# Substitutions in a nanobody against Nitrospirota peroxiredoxin

The target is a peroxiredoxin from Nitrospirota.

Target sequence: MAAEMLGIMITKYEHPKHIVGIVKAARAAGRPVTIFLTDEGVRFTKDPTFLELITLDGVEISSCDHSRERVGIEEKADGISYGTQYNNAGMLQDSARVLVF

Starting nanobody, numbered sequentially along the chain: QVQLVESGGGSVQAGGSLRLSCAASGSTSGIRLTGWYRQAPGKQRELVAAIFASGLILYADFVKGRFTISRDNAKNTVYLQMNSLKPEDTAVYYCKAIVATDSSGTGFERYWGQGTQVTVSS

A model of the two together, with the target as the first chain:
Amino acid sequence: MAAEMLGIMITKYEHPKHIVGIVKAARAAGRPVTIFLTDEGVRFTKDPTFLELITLDGVEISSCDHSRERVGIEEKADGISYGTQYNNAGMLQDSARVLVF
Amino acid sequence: QVQLVESGGGSVQAGGSLRLSCAASGSTSGIRLTGWYRQAPGKQRELVAAIFASGLILYADFVKGRFTISRDNAKNTVYLQMNSLKPEDTAVYYCKAIVATDSSGTGFERYWGQGTQVTVSS
């Protein structure tokens, strides 16, 4: 039985340990995870605690490129896909559950 | 396509050292992260250390300064220097690479080596 995908939309830069814990729990339960960073949430691309998630199997991370530029982050993070709000809509439509932070 | 070959495993006594190598070949310019993972019998595979293309390095908490990851870009090789080895470090050690699929930024592919055995005896 395949576990259902968990989508996570992150709009604020708060509580990296809690987010990591939720993702690790979902992966331990066999759920694929897709994460979309937007607004202030894109600051997680500079947070080493959050970046550990890139090392996990079954986790995909995308970030809004416009938000990155607006908050002043010059470099794109390795292992994170950058795109538009349309990527977020597609991610959410394919997820069985979506959490917003 | 990327191929990864691990080497440097073997048997040592507790307190000893080993240096693992992960040689990458093929389309290596797209590698965004190379990491070392380990799996002991009956346990899940776990991260040991990772190095990003940017130079960022992450270590698992259990490493506690005993291991050092490094990269030689000229040789497309990532190393894991393992010092002060303990019997609980006994595992198969795997190299993993995350590779960008193309310049369009549509995704990443993941490649694993076949693993190298590390055995630490008391």
């Amino acid at each position: 039985m395949a576990a259902e995908m968990l989508g996570i939309m992150i709009t604020k830069y708060e509580h990296p340990k809690h987010i990591v814990g939720i993702v690790k729990a979902a992966r331990a339960a066999g759920r694929p995870v897709t994460i979309f960073l937007t607004d202030e949430g894109v600051r997680f691309t500079k947070d080493p605690t959050f970046l550990e998630l890139i090392t996990l199997d079954g986790v995909e991370i995308s970030s809004c490129d416009h938000s990155r530029e607006r908050v002043g982050i010059e470099e794109k993070a390795d292992g994170i896909s950058y795109g538009t709000q349309y990527n977020n809509a597609g991610m959410l439509q394919d997820s069985a559950r979506v959490l917003v932070f | 396509q990327v191929q990864l070959v691990e080497s440097g495993g073997g048997s040592v006594q507790a307190g000893g050292s080993l240096r693992l190598s992960c040689a990458a070949s093929g389309s290596t310019s797209g590698i965004r992260l190379t990491g070392w993972y380990r799996q002991a019998p009956g346990k899940q595979r776990e991260l040991v250390a990772a190095i990003f293309a940017s130079g960022l390095i992450l270590y698992a908490d259990f490493v506690k300064g005993r291991f050092t990851i490094s990269r030689d870009n000229a040789k497309n090789t990532v190393y894991l220097q393992m010092n002060s080895l303990k019997p609980e470090d006994t595992a198969v050690y795997y190299c993993k690479a995350i590779v960008a699929t193309d310049s369009s930024g549509t995704g990443f592919e993941r490649y694993w080596g076949q693993g190298t055995q590390v055995t630490v005896s008391s």

Every structure and every verdict on binding here is computed, not measured.

## Step 1: R110Q

The nanobody's R110, in CDR3, only grazes target V59. Does R110Q leave binding unchanged?

Result: No, predicted binding falls sharply, and R110 stays. The variant has no reliable modelled placement on the target. So faint a contact hardly explains the loss, though arginine's positive charge may matter near the target's acidic residues.

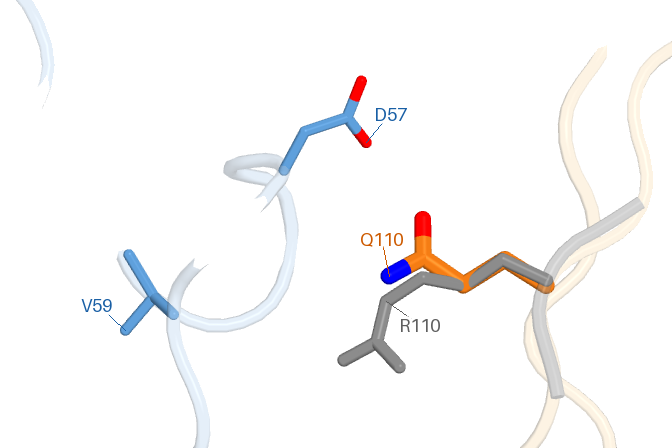
R110Q near target D57 and V59, with the old side chain gray, the new one orange and target residues blue. The close-ups each come from a single predicted structure, whose polar contacts are dashed; some don't hold up in repeat predictions, and the text doesn't count them.

## Step 2: F108R

F108, in CDR3, rests against target G79, I80 and S81, where a loop runs into a strand. Does F108R strengthen or weaken the complex?

Result: It greatly weakens the predicted complex and is dropped. No dependable pose emerges. A flexible, charged side chain is probably a poor substitute for a flat ring on this surface.

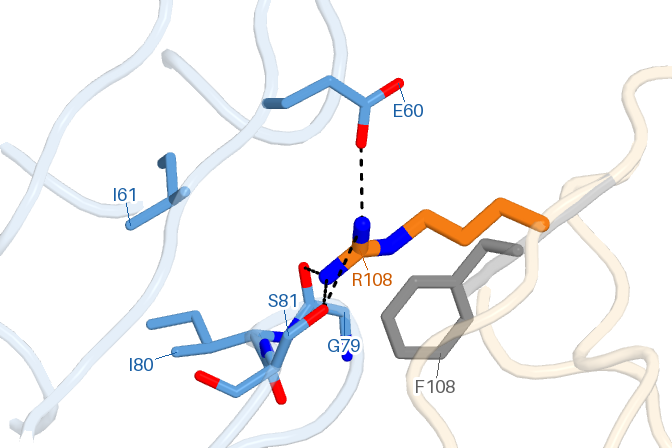
F108R beside target E60, G79, I80 and S81.

## Step 3: R110W

Tryptophan replaces the arginine that brushes target V59. Would a colleague be justified in expecting R110W to bind more poorly than the working design?

Result: Yes, predicted binding is far poorer, with no convincing pose. Neither a polar amide nor a large ring stands in for R110, which suggests that its charge or reach matters. Arginine stays.

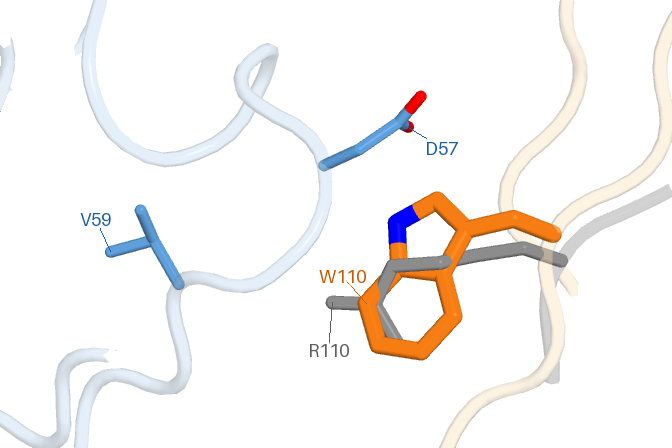
R110W near target D57 and V59.

## Step 4: E109Y

E109, in CDR3, makes no consistent contact with the target. Is E109Y harmful or helpful to the complex?

Result: Neither; the prediction is roughly neutral, and E109 is retained. Tyrosine finds no lasting partner either, which probably explains why so different a side chain is tolerated.

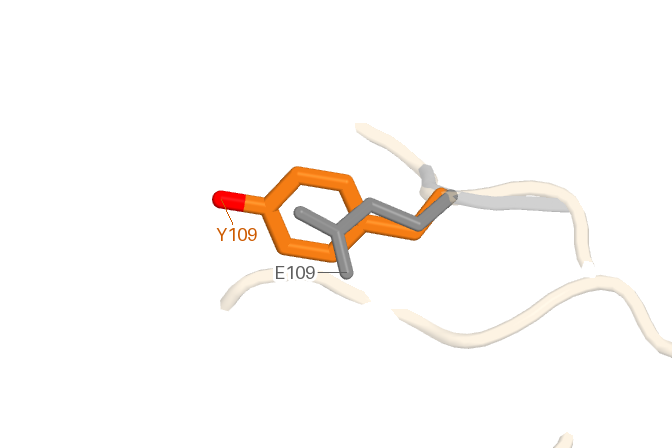
E109Y, with no target residue close enough to draw.

## Step 5: L58V

L58, in CDR2, lies against E52 in a target helix. Is L58V a good or a bad idea for binding?

Result: A bad idea; predicted binding drops steeply, and leucine stays. The variant cannot be placed with confidence. Valine is also hydrophobic, but it is shorter and branches nearer the backbone, so it may not reach the helix.

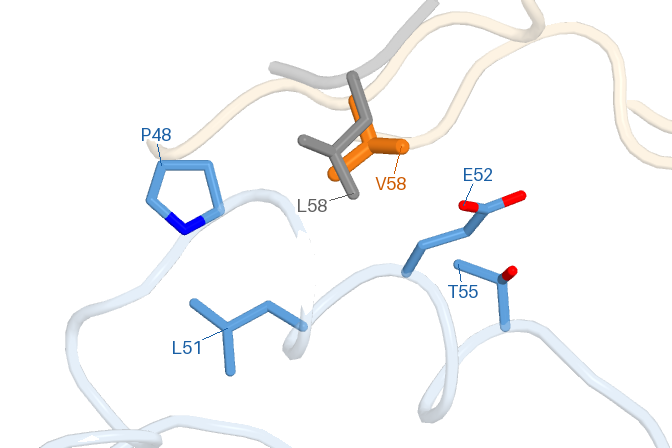
L58V facing target P48, L51, E52 and T55.

## Step 6: F52Y

F52, in CDR2, presses against I54 in the target helix. Is F52Y worth synthesizing for tighter binding?

Result: No, it is predicted to bind far worse and is discarded. There is no trustworthy pose to inspect, but the added hydroxyl may crowd a snug site or become buried without a hydrogen-bond partner.

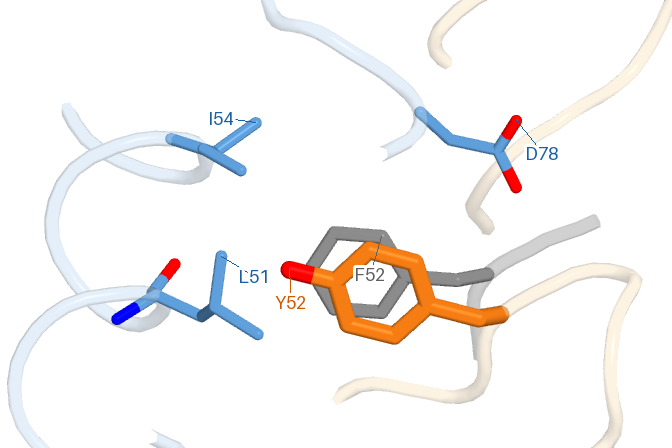
F52Y among target L51, I54 and D78.

## Step 7: S54H

The nanobody's S54, in CDR2, uses its backbone to hydrogen-bond to target D78. Does S54H leave binding unchanged?

Result: No, predicted binding goes down a long way, so serine remains. The modelled complex has no settled arrangement. Histidine has the same backbone atoms, but its bulk may keep them from approaching the target loop.

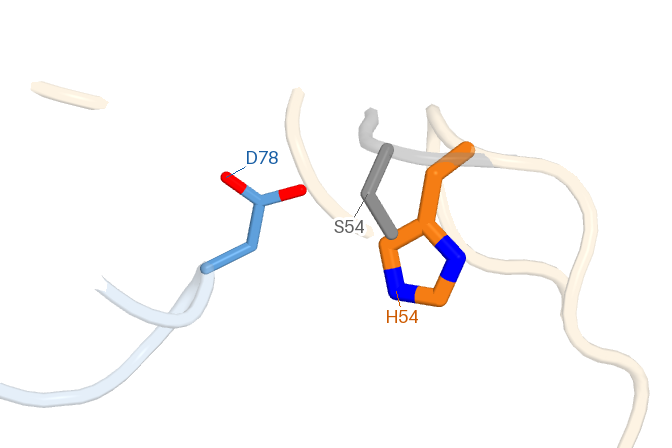
S54H next to target D78.

## Step 8: G30S

G30, in CDR1, has no stable contact with the target. Does G30S strengthen or weaken the complex?

Result: It does neither in the prediction and is not carried forward. Serine also makes no regular contact, so this small addition probably falls outside the interface.

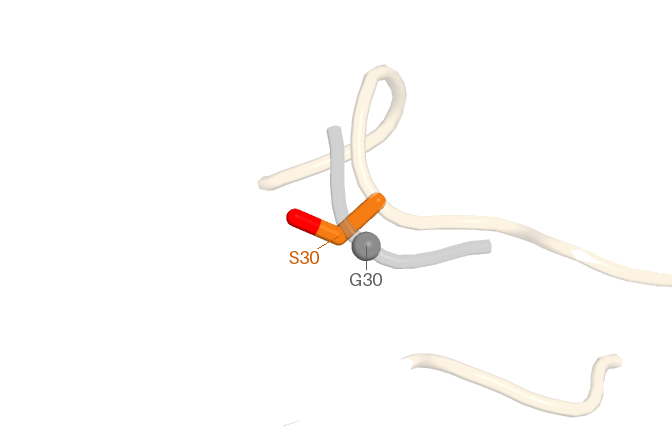
G30S, with no target residue near enough to show.

## Step 9: F108P

Proline replaces the ring lying across target G79, I80 and S81. Is it true that F108P binds more poorly than the working design?

Result: Yes, it is predicted to bind much more poorly and is set aside. No credible pose is found. Proline removes the aromatic face and restricts the backbone, and either change could disrupt CDR3's fit.

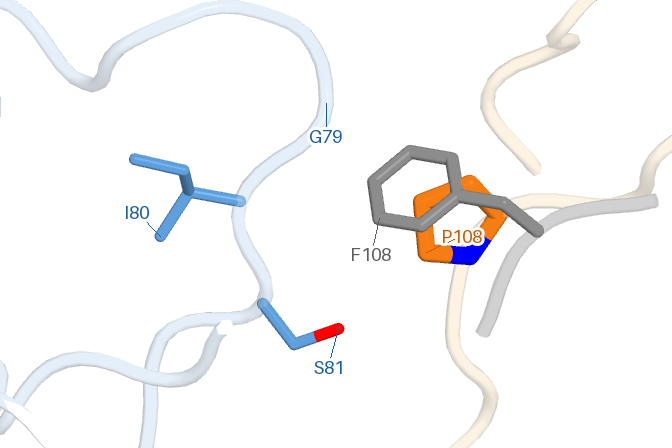
F108P beside target G79, I80 and S81.

## Step 10: R32K

R32, in CDR1, leans on target D78 and forms a salt bridge with it. Is R32K harmful or helpful?

Result: Helpful, according to the prediction, and R32K joins the working design. Lysine still lies against D78, but the salt bridge is gone, so the contacts do not explain the gain. Perhaps a slimmer positive side chain fits better where CDR2 also approaches D78.

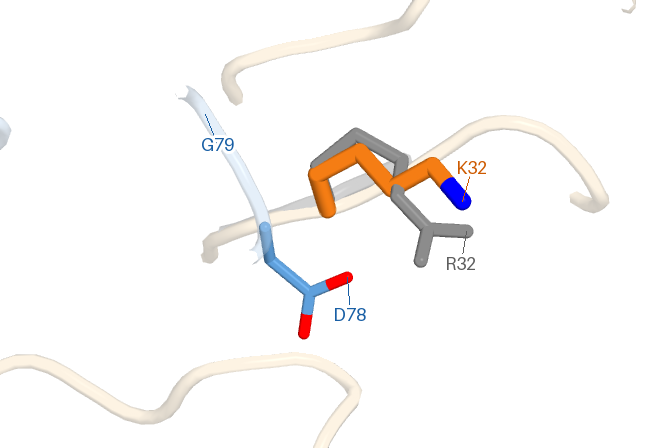
R32K near target D78 and G79.

## Step 11: F108H

In the working design, now carrying K32, F108 still covers target G79, I80 and S81. Is F108H a good or a bad idea?

Result: Neither, really. Predicted binding holds steady, and the substitution is not adopted at this step. Histidine sits against G79 and I80 and hydrogen-bonds to S81. Its flat ring may preserve the fit, with the new bond offsetting some lost packing.

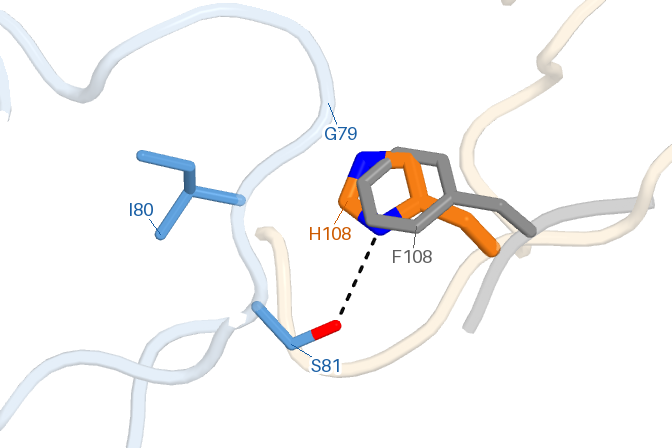
F108H beside target G79, I80 and S81.

## Step 12: L58M

Methionine replaces the leucine resting on target E52. Is L58M worth making if the goal is tighter binding?

Result: No, it is expected to bind worse, and L58 stays. Methionine touches more of the target, reaching P48 and L51 as well as E52. Its flexible chain may be costlier to hold in place, and together with valine it suggests that leucine's particular shape matters.

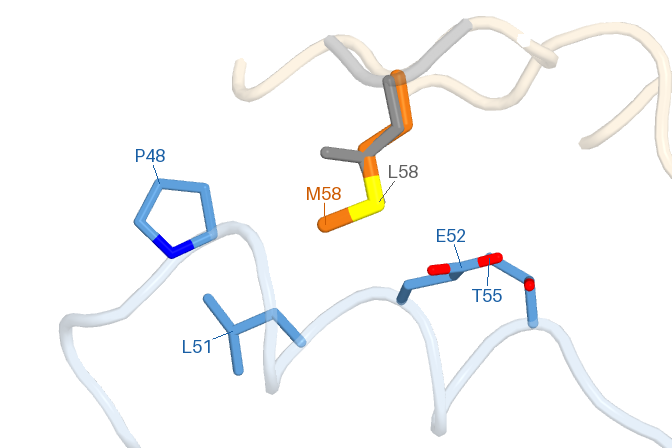
L58M facing target P48, L51, E52 and T55.

## Step 13: G105D

G105, in CDR3, only skims target I80, S81 and Y82. Does G105D leave binding unchanged?

Result: No, predicted binding goes up, and G105D joins R32K in the working design. The backbone of D105 hydrogen-bonds to the backbone of target Y82, and the nanobody's S54 gains a hydrogen bond to target D78. Since the bond to Y82 does not use the carboxylate, aspartate may act by favoring a loop shape that meets the target strand.

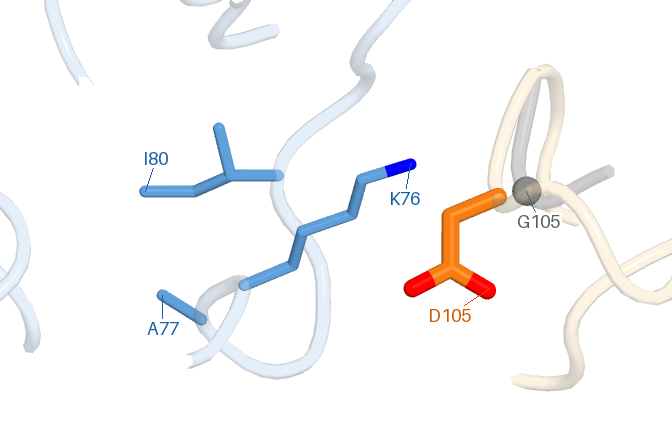
G105D near target K76, A77 and I80.

## Step 14: F108S

Small, polar serine replaces the phenylalanine against target G79, I80 and S81. Does F108S strengthen or weaken the complex?

Result: It severely weakens the predicted complex and is rejected. No reliable pose remains. Serine can form hydrogen bonds, but that apparently cannot make up for losing the ring.

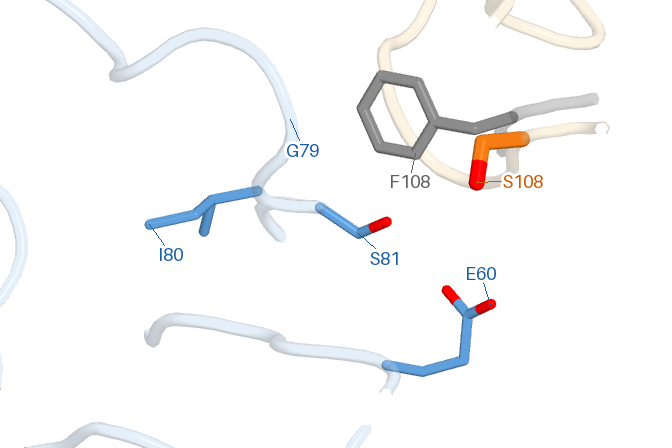
F108S beside target E60, G79, I80 and S81.

## Step 15: F108H

Histidine again replaces the ring on target G79, I80 and S81, this time with both K32 and D105 in the nanobody. Is it fair to suspect that F108H binds more poorly than the working design?

Result: No, it is predicted to bind more strongly and is kept. H108 hydrogen-bonds to S81 and now also retains the packing along G79, I80 and S81. Only G105D distinguishes this background from that of step 11, so D105 may position the loop to suit histidine. A neutral substitution can deserve another try after a nearby change.

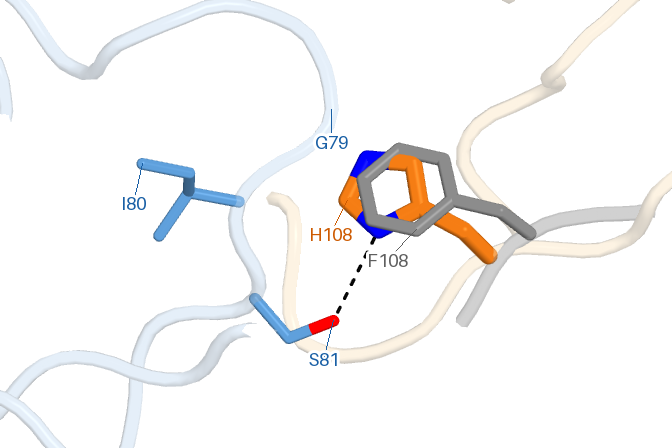
F108H alongside target G79, I80 and S81.

## Step 16: F52L

In the working design, F52 contacts both I54 and D78 of the target. Is F52L harmful or helpful?

Result: Harmful in the prediction, so F52 stays. Leucine keeps the D78 contact but loses I54, and the nanobody's L58 also loses its hold on target E52. The phenyl ring probably spans the gap between helix and loop, helping to seat the rest of CDR2.

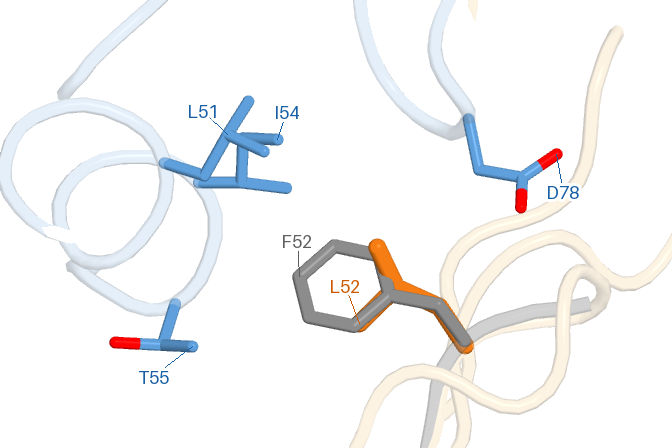
F52L among target L51, I54, T55 and D78.

## What this target wants from a binder

The best design carries R32K+G105D+F108H. It has a confidently modelled interface and is predicted to bind far better than the starting nanobody.

Final sequence: QVQLVESGGGSVQAGGSLRLSCAASGSTSGIKLTGWYRQAPGKQRELVAAIFASGLILYADFVKGRFTISRDNAKNTVYLQMNSLKPEDTAVYYCKAIVATDSSDTGHERYWGQGTQVTVSS

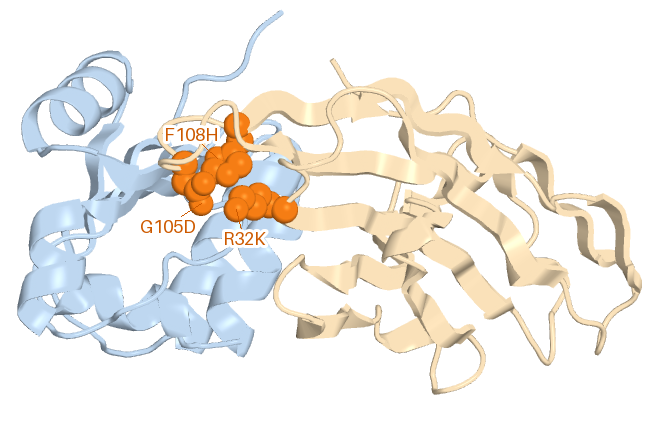
The final complex, with the target pale blue, the nanobody pale orange and the side chains of R32K+G105D+F108H as orange spheres.

Along the target helix, the predictions favor closely fitted hydrophobic side chains, with the nanobody's F52 on target I54 and its L58 on target E52. Nanobody L56 meets target L51, while framework Y37 and L47 engage target T55, although those positions are untested.

Around target D78, they favor lysine over arginine at nanobody position 32 and a small serine at 54, with the backbones of A53 and S54 supplying hydrogen bonds.

From target G79 to Y82, they favor an aromatic ring at nanobody position 108, preferably histidine once D105 is present. The nanobody's positive charges also look worth keeping: in the final model, R110 forms a salt bridge with target E60, as does the untested K96 with target D57.

The predictions argue against arginine, proline or serine at nanobody position 108, glutamine or tryptophan at 110, and histidine at 54. Even conservative swaps at 52 and 58 cost predicted binding, while those tried at 30 and 109 make little difference.